# Shaping a minibinder against a ferritin/DPS domain

The target is a ferritin/DPS domain-containing protein from Cytophagia, possibly just one domain of it.

Target sequence: MEILNKTAVVEKLNQLLINYQVHYQNLRLFHWNVKGPFFFILHEKFEELYNEAALKIDEVAERILALDGTPKGSLKNILANANVESYAELLEANKMVSAIVDANKVLIENVDELLKEANQIGDEGTLDIFTSYIQELQKQNWMLKSFLN

Starting 94-residue minibinder: HEKEKIEVEIVLDEDKDKFAEVDATLKNGAEIKVEMTKNELKLYFKDPEGEEQTKTIKLEDEEQRRGGIEFAEMFLKAVAKHYGLEINITVEEQ

The site joins two stretches of the target, P37 to E48 and Q135 to N149, both largely helical. The binder meets them with helix 1 and strands 4 and 5. Every structure and outcome here is a computed prediction, untested by experiment. Each mutant is compared with the baseline, the best design up to that point.

## The strands and the facing helix

With T54K in place, predicted binding stays level. Threonine and lysine alike only graze the target's F38, which suggests this strand 5 position matters little. The baseline stands.

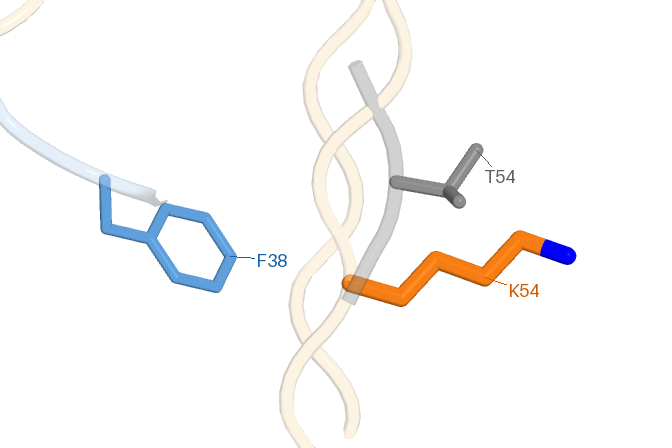
T54K beside the target's F38, with the old side chain gray, the new one orange and target residues blue. Each close-up shows one of several predicted models, with close polar atoms joined by dashes; the text counts only contacts that most of the models share.

Per the model, F71Q probably impairs recognition of the target. The original ring on helix 1 rests against the target's F147, whereas the mutant has no reliable pose. A polar amide is presumably a poor partner for that nonpolar surface, and F71 stays.

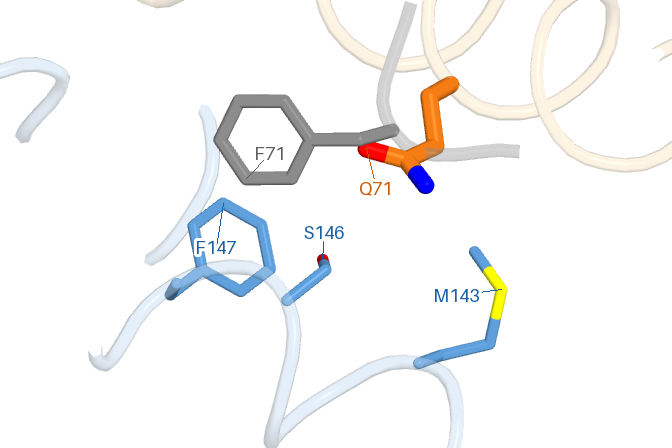
F71Q near the target's M143, S146 and F147.

In the presence of G67S+E70Y+F75Y, modelled binding appears diminished. In the baseline's helix, G67 skims the target's W142 and S146, E70 lies on W142 and M143, and F75 contacts F38, F40 and I41. A hydroxyl might sit badly in that last, greasy patch, but the pose is uncertain and the three effects cannot be separated. None is kept.

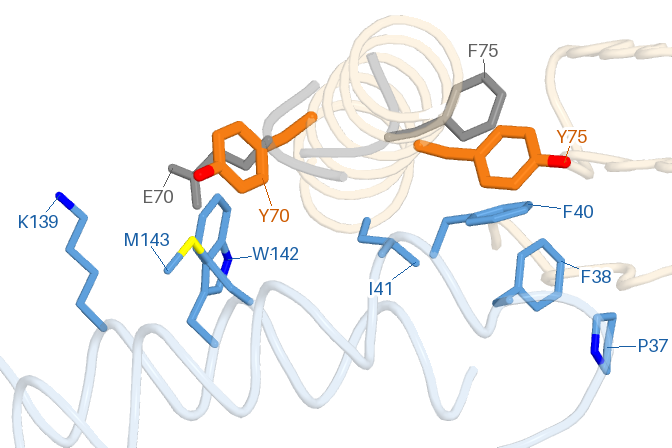
F75Y and E70Y with target residues including F38, F40, I41, W142 and M143.

Introduce Q53K+E70Q+V79R and what you get is a predicted decline in binding, with no dependable pose. The binder's Q53 originally hydrogen-bonds to the backbone of the target's F38, and its V79 touches F40. Positive charges beside those rings may be unwelcome, though neutralizing E70 could also contribute. The set is dropped.

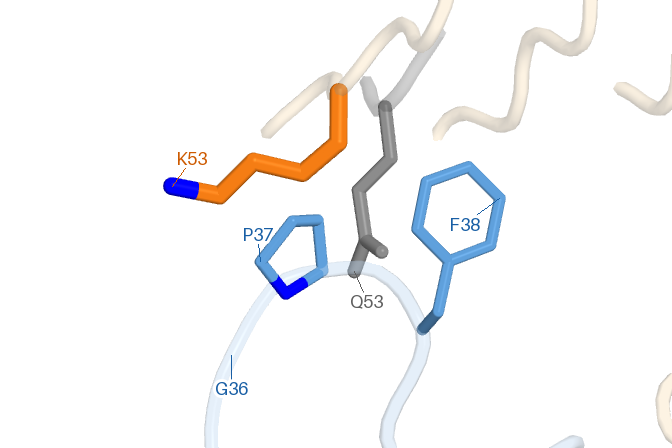
Q53K beside the target's G36, P37 and F38.

In this binder, F45A boosts predicted binding. The strand 4 phenylalanine contacts the target's F38 and F40; alanine keeps both and adds P37, perhaps because a small side chain lets the target's loop settle closer. Elsewhere, binder I57 gains the target's W142 and binder M74 gains E44, while Q53 loses its backbone hydrogen bond. This mutant becomes the baseline.

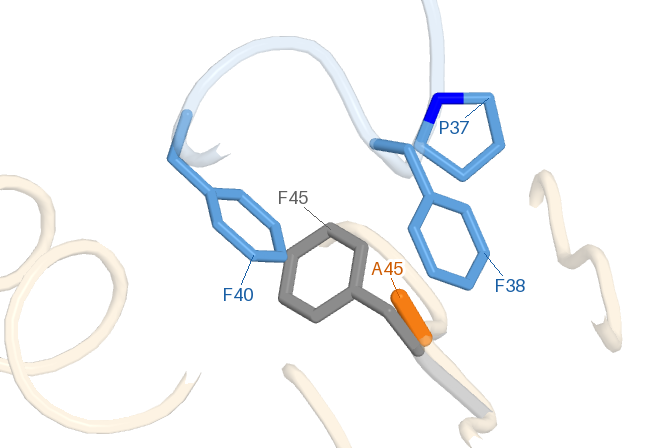
F45A with the target's P37, F38 and F40, the old binder overlaid on the new pose.

With E52D+T56S+F75K in place, predicted binding falls sharply and no convincing pose emerges. E52 and T56 on strand 5 merely brush the target, but F75 sits against its F38, F40 and I41. Burying a charge there is a plausible cost, although it is not tested alone. The baseline is unchanged.

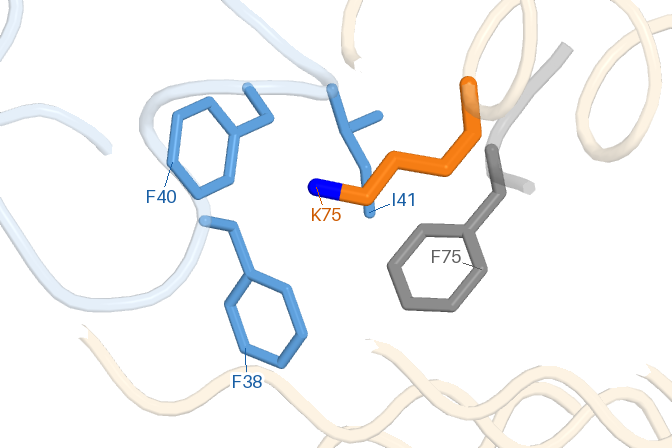
F75K against the target's F38, F40 and I41.

## A charged helix position and a binder loop

Per the model, E70D probably leaves recognition of the target intact. In this baseline, E70 forms a salt bridge with the target's K139, while the shorter aspartate makes no lasting contact. The bridge therefore seems dispensable, though E70 is retained.

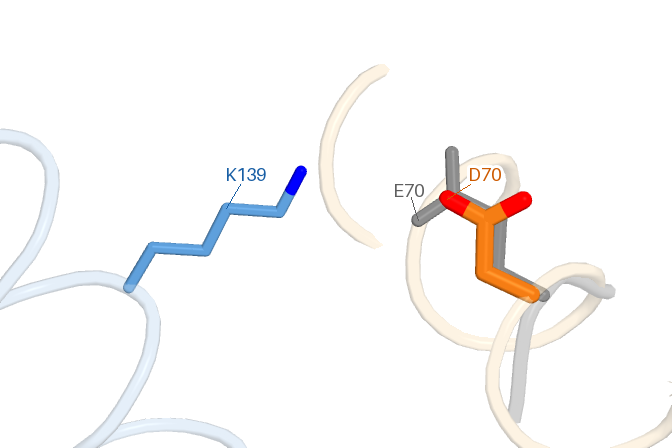
E70D beside the target's K139.

In the presence of E70W, modelled binding appears greatly diminished, and the pose becomes unreliable. Since aspartate gives up the same salt bridge harmlessly, the bulky indole is the likelier problem. It is not carried forward.

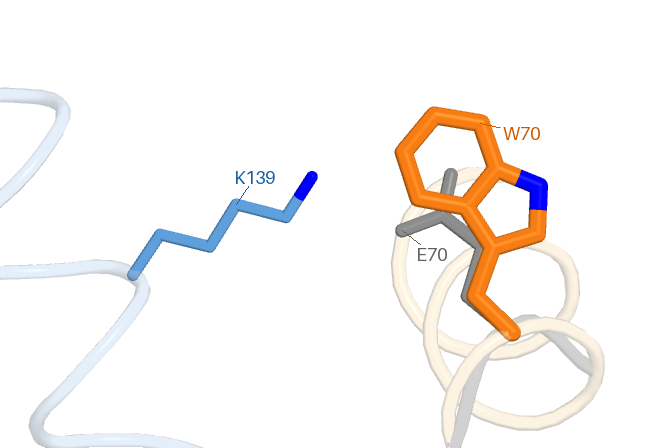
E70W near the target's K139, the mutant overlaid on the earlier design's pose.

Introduce D17E and what you get is no real shift in predicted binding. Neither acid in this binder loop makes steady contact with the target. The bridge from binder E70 to target K139 disappears, again without evident cost, and the baseline stays.

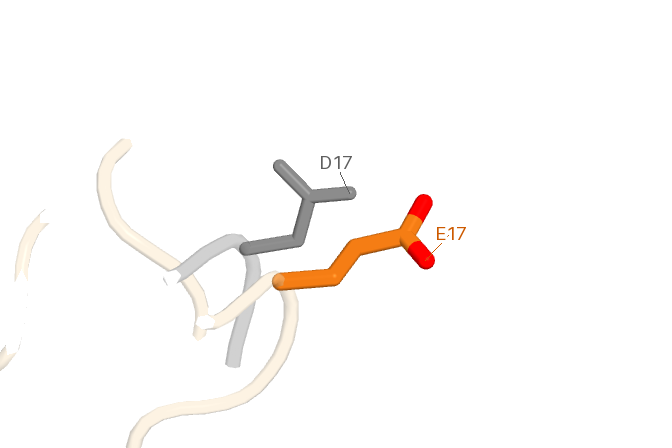
D17E, with no target residue near enough to draw.

## Across both stretches of the site

In this binder, Q53Y+G67W+M74F boosts predicted binding greatly. On strand 5, Y53 lies against the target's F38 and I41, where glutamine touched P37 and F38. On the helix, W67 covers the target's Q135, K139 and W142, a surface glycine hardly reached. F74 keeps methionine's contacts with the target's I41, E44 and K45 and adds E48.

Broad rings can cover both nonpolar residues and the aliphatic stems of charged ones, which may explain the gain. However, the pose also shifts, with binder D47 taking up the target's F38 as L43 and K55 leave it, so no single replacement can take the credit. All three enter the baseline.

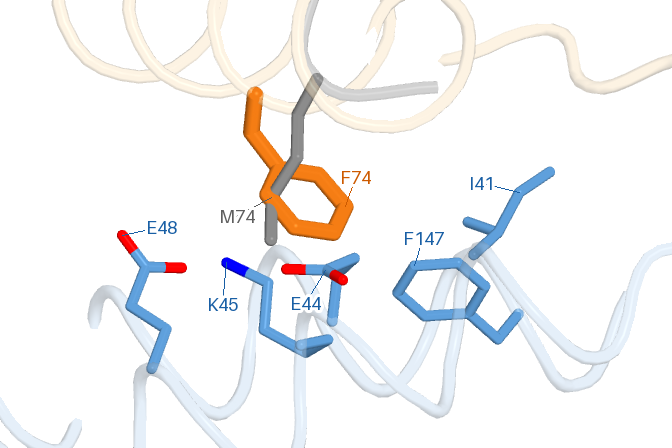
M74F among the target's I41, E44, K45, E48 and F147.

With E51Q in place, predicted binding holds steady. This strand 5 residue trades contact with the target's F38 for P37, apparently an even exchange, so the baseline does not move.

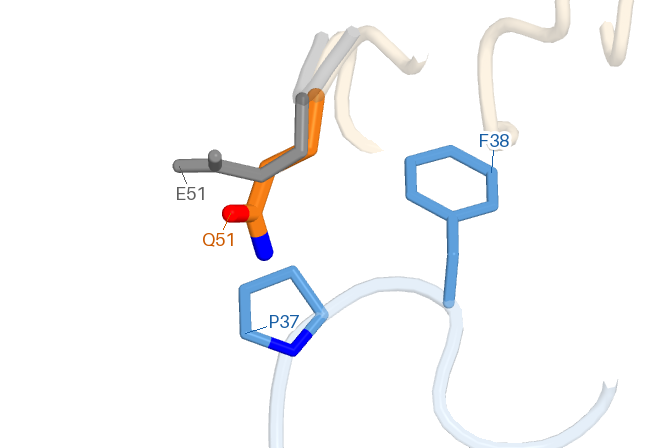
E51Q beside the target's P37 and F38.

Per the model, E51Q+F71L+G84D probably enhances recognition of the target. Q51 again moves to the target's P37, and loop position 84 has no steady contact before or after. L71 keeps the target's W142 and F147 but releases M143 and S146, while binder F74 gains F147. Leucine, nonpolar unlike the earlier glutamine, may leave the neighboring ring more room. E51Q alone is neutral, but F71L and G84D are never separated. All three are carried forward.

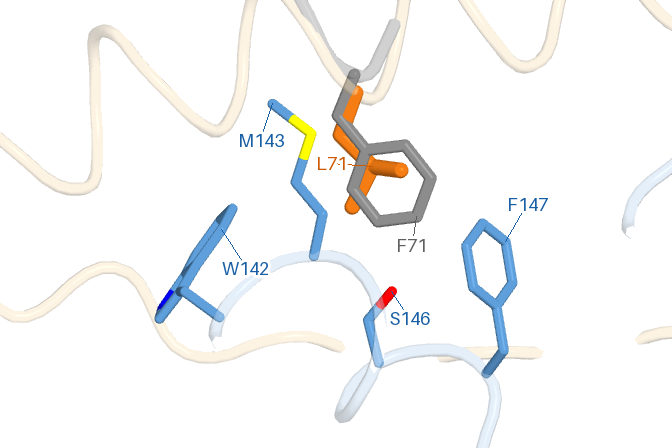
F71L with the target's W142, M143, S146 and F147.

In the presence of Q51M+E52Y+F74I, modelled binding appears much diminished. Positions 51 and 52 keep their modest contacts. Where F74 spans the target's I41, E44, K45 and F147, isoleucine only brushes K45, E48 and M143. The shorter, branched side chain may underfill this space, although the other replacements could share the blame. The baseline stands.

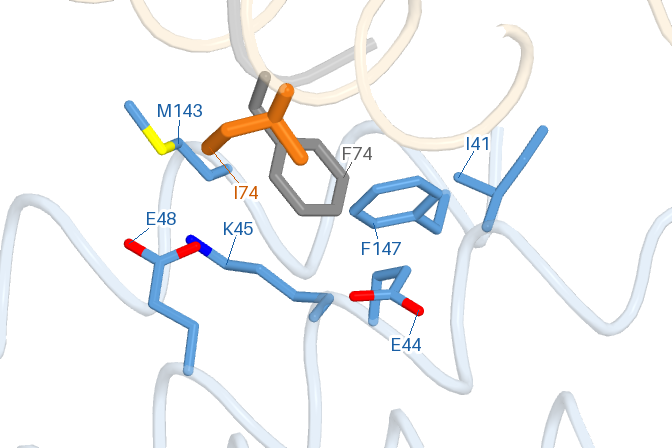
F74I among the target's I41, E44, K45, E48, M143 and F147.

Introduce W67I and what you get is a decline in predicted binding. Isoleucine still touches the target's K139 and W142 and even adds M143, but binder L71 loses W142 and K55 loses its hydrogen bond to the target's N149. The indole's broad, flat face probably fits better, so W67 stays.

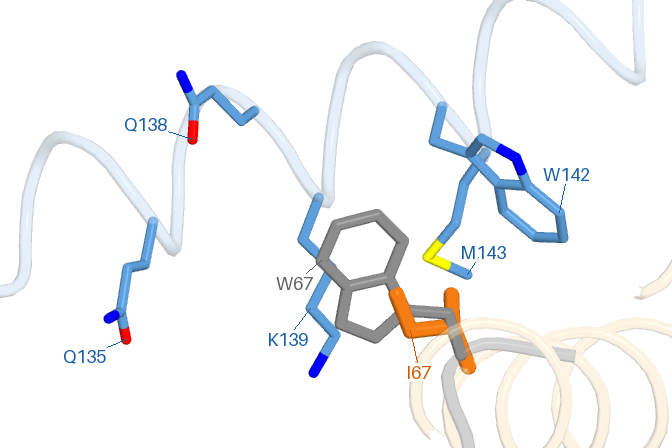
W67I near the target's Q135, Q138, K139, W142 and M143.

## The rim of the interface

In this binder, D47K+E52V+K81I does not appreciably alter predicted binding. K47 keeps the target's F38 and adds a hydrogen bond to the P37 backbone, while position 52 remains marginal. I81 still touches the target's E44 but cannot form lysine's salt bridge. These changes may cancel or may each be minor, and none is adopted.

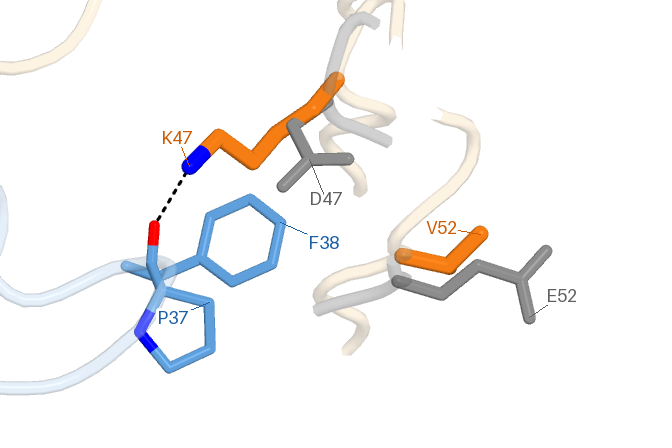
D47K and E52V beside the target's P37 and F38.

With E63Q+Q64E+V79T in place, predicted binding stays level. On the helix, Q63 preserves the hydrogen bond to the target's Q135, E64 adds one to W142, and T79 touches F40 as valine does. Binder K55 still contacts the target's N149 but loses its hydrogen bond. These similarly sized replacements seem tolerated together, and the baseline is kept.

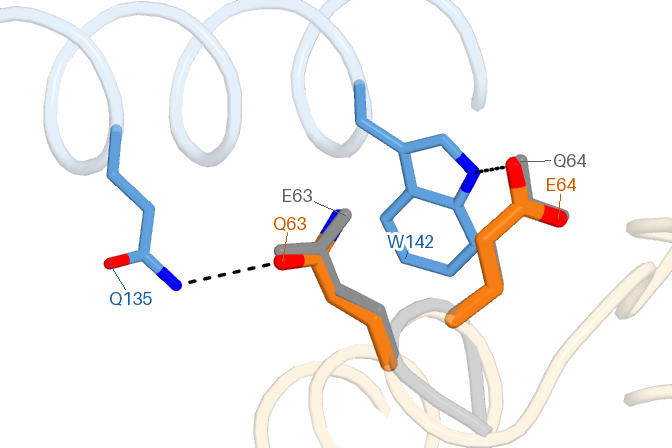
Q64E and E63Q with the target's Q135 and W142.

## What this target asks of a binder

The best design carries F45A+E51Q+Q53Y+G67W+F71L+M74F+G84D. It has a confidently modelled interface and is predicted to bind far better than the start.

Final sequence: HEKEKIEVEIVLDEDKDKFAEVDATLKNGAEIKVEMTKNELKLYAKDPEGQEYTKTIKLEDEEQRRWGIELAEFFLKAVAKHYDLEINITVEEQ

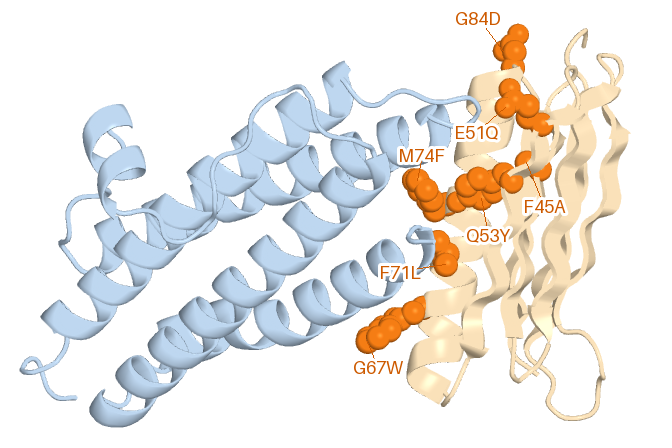
The final complex, with the target pale blue, the binder pale orange and side chains that differ from the start as orange spheres.

The predictions favor nonpolar coverage of two target patches, F38/F40/I41 and W142/F147. On the binder's strands, that means a small residue at 45 and, in the best combination, tyrosine at 53. On the helix, they favor tryptophan at 67 against the target's K139 and W142, a nonpolar residue at 71, and phenylalanine at 74 bridging the two patches, with F75 retained beside it. Support is most direct at 45, 67 and 71, each of which is also changed alone.

Individual salt bridges and hydrogen bonds at the rim seem to matter less. The predictions argue against glutamine at 71, tryptophan at 70 and isoleucine at 67. More tentatively, since these come only in combinations, avoid isoleucine at 74, lysine or tyrosine at 75, and positive charge at 53 or 79.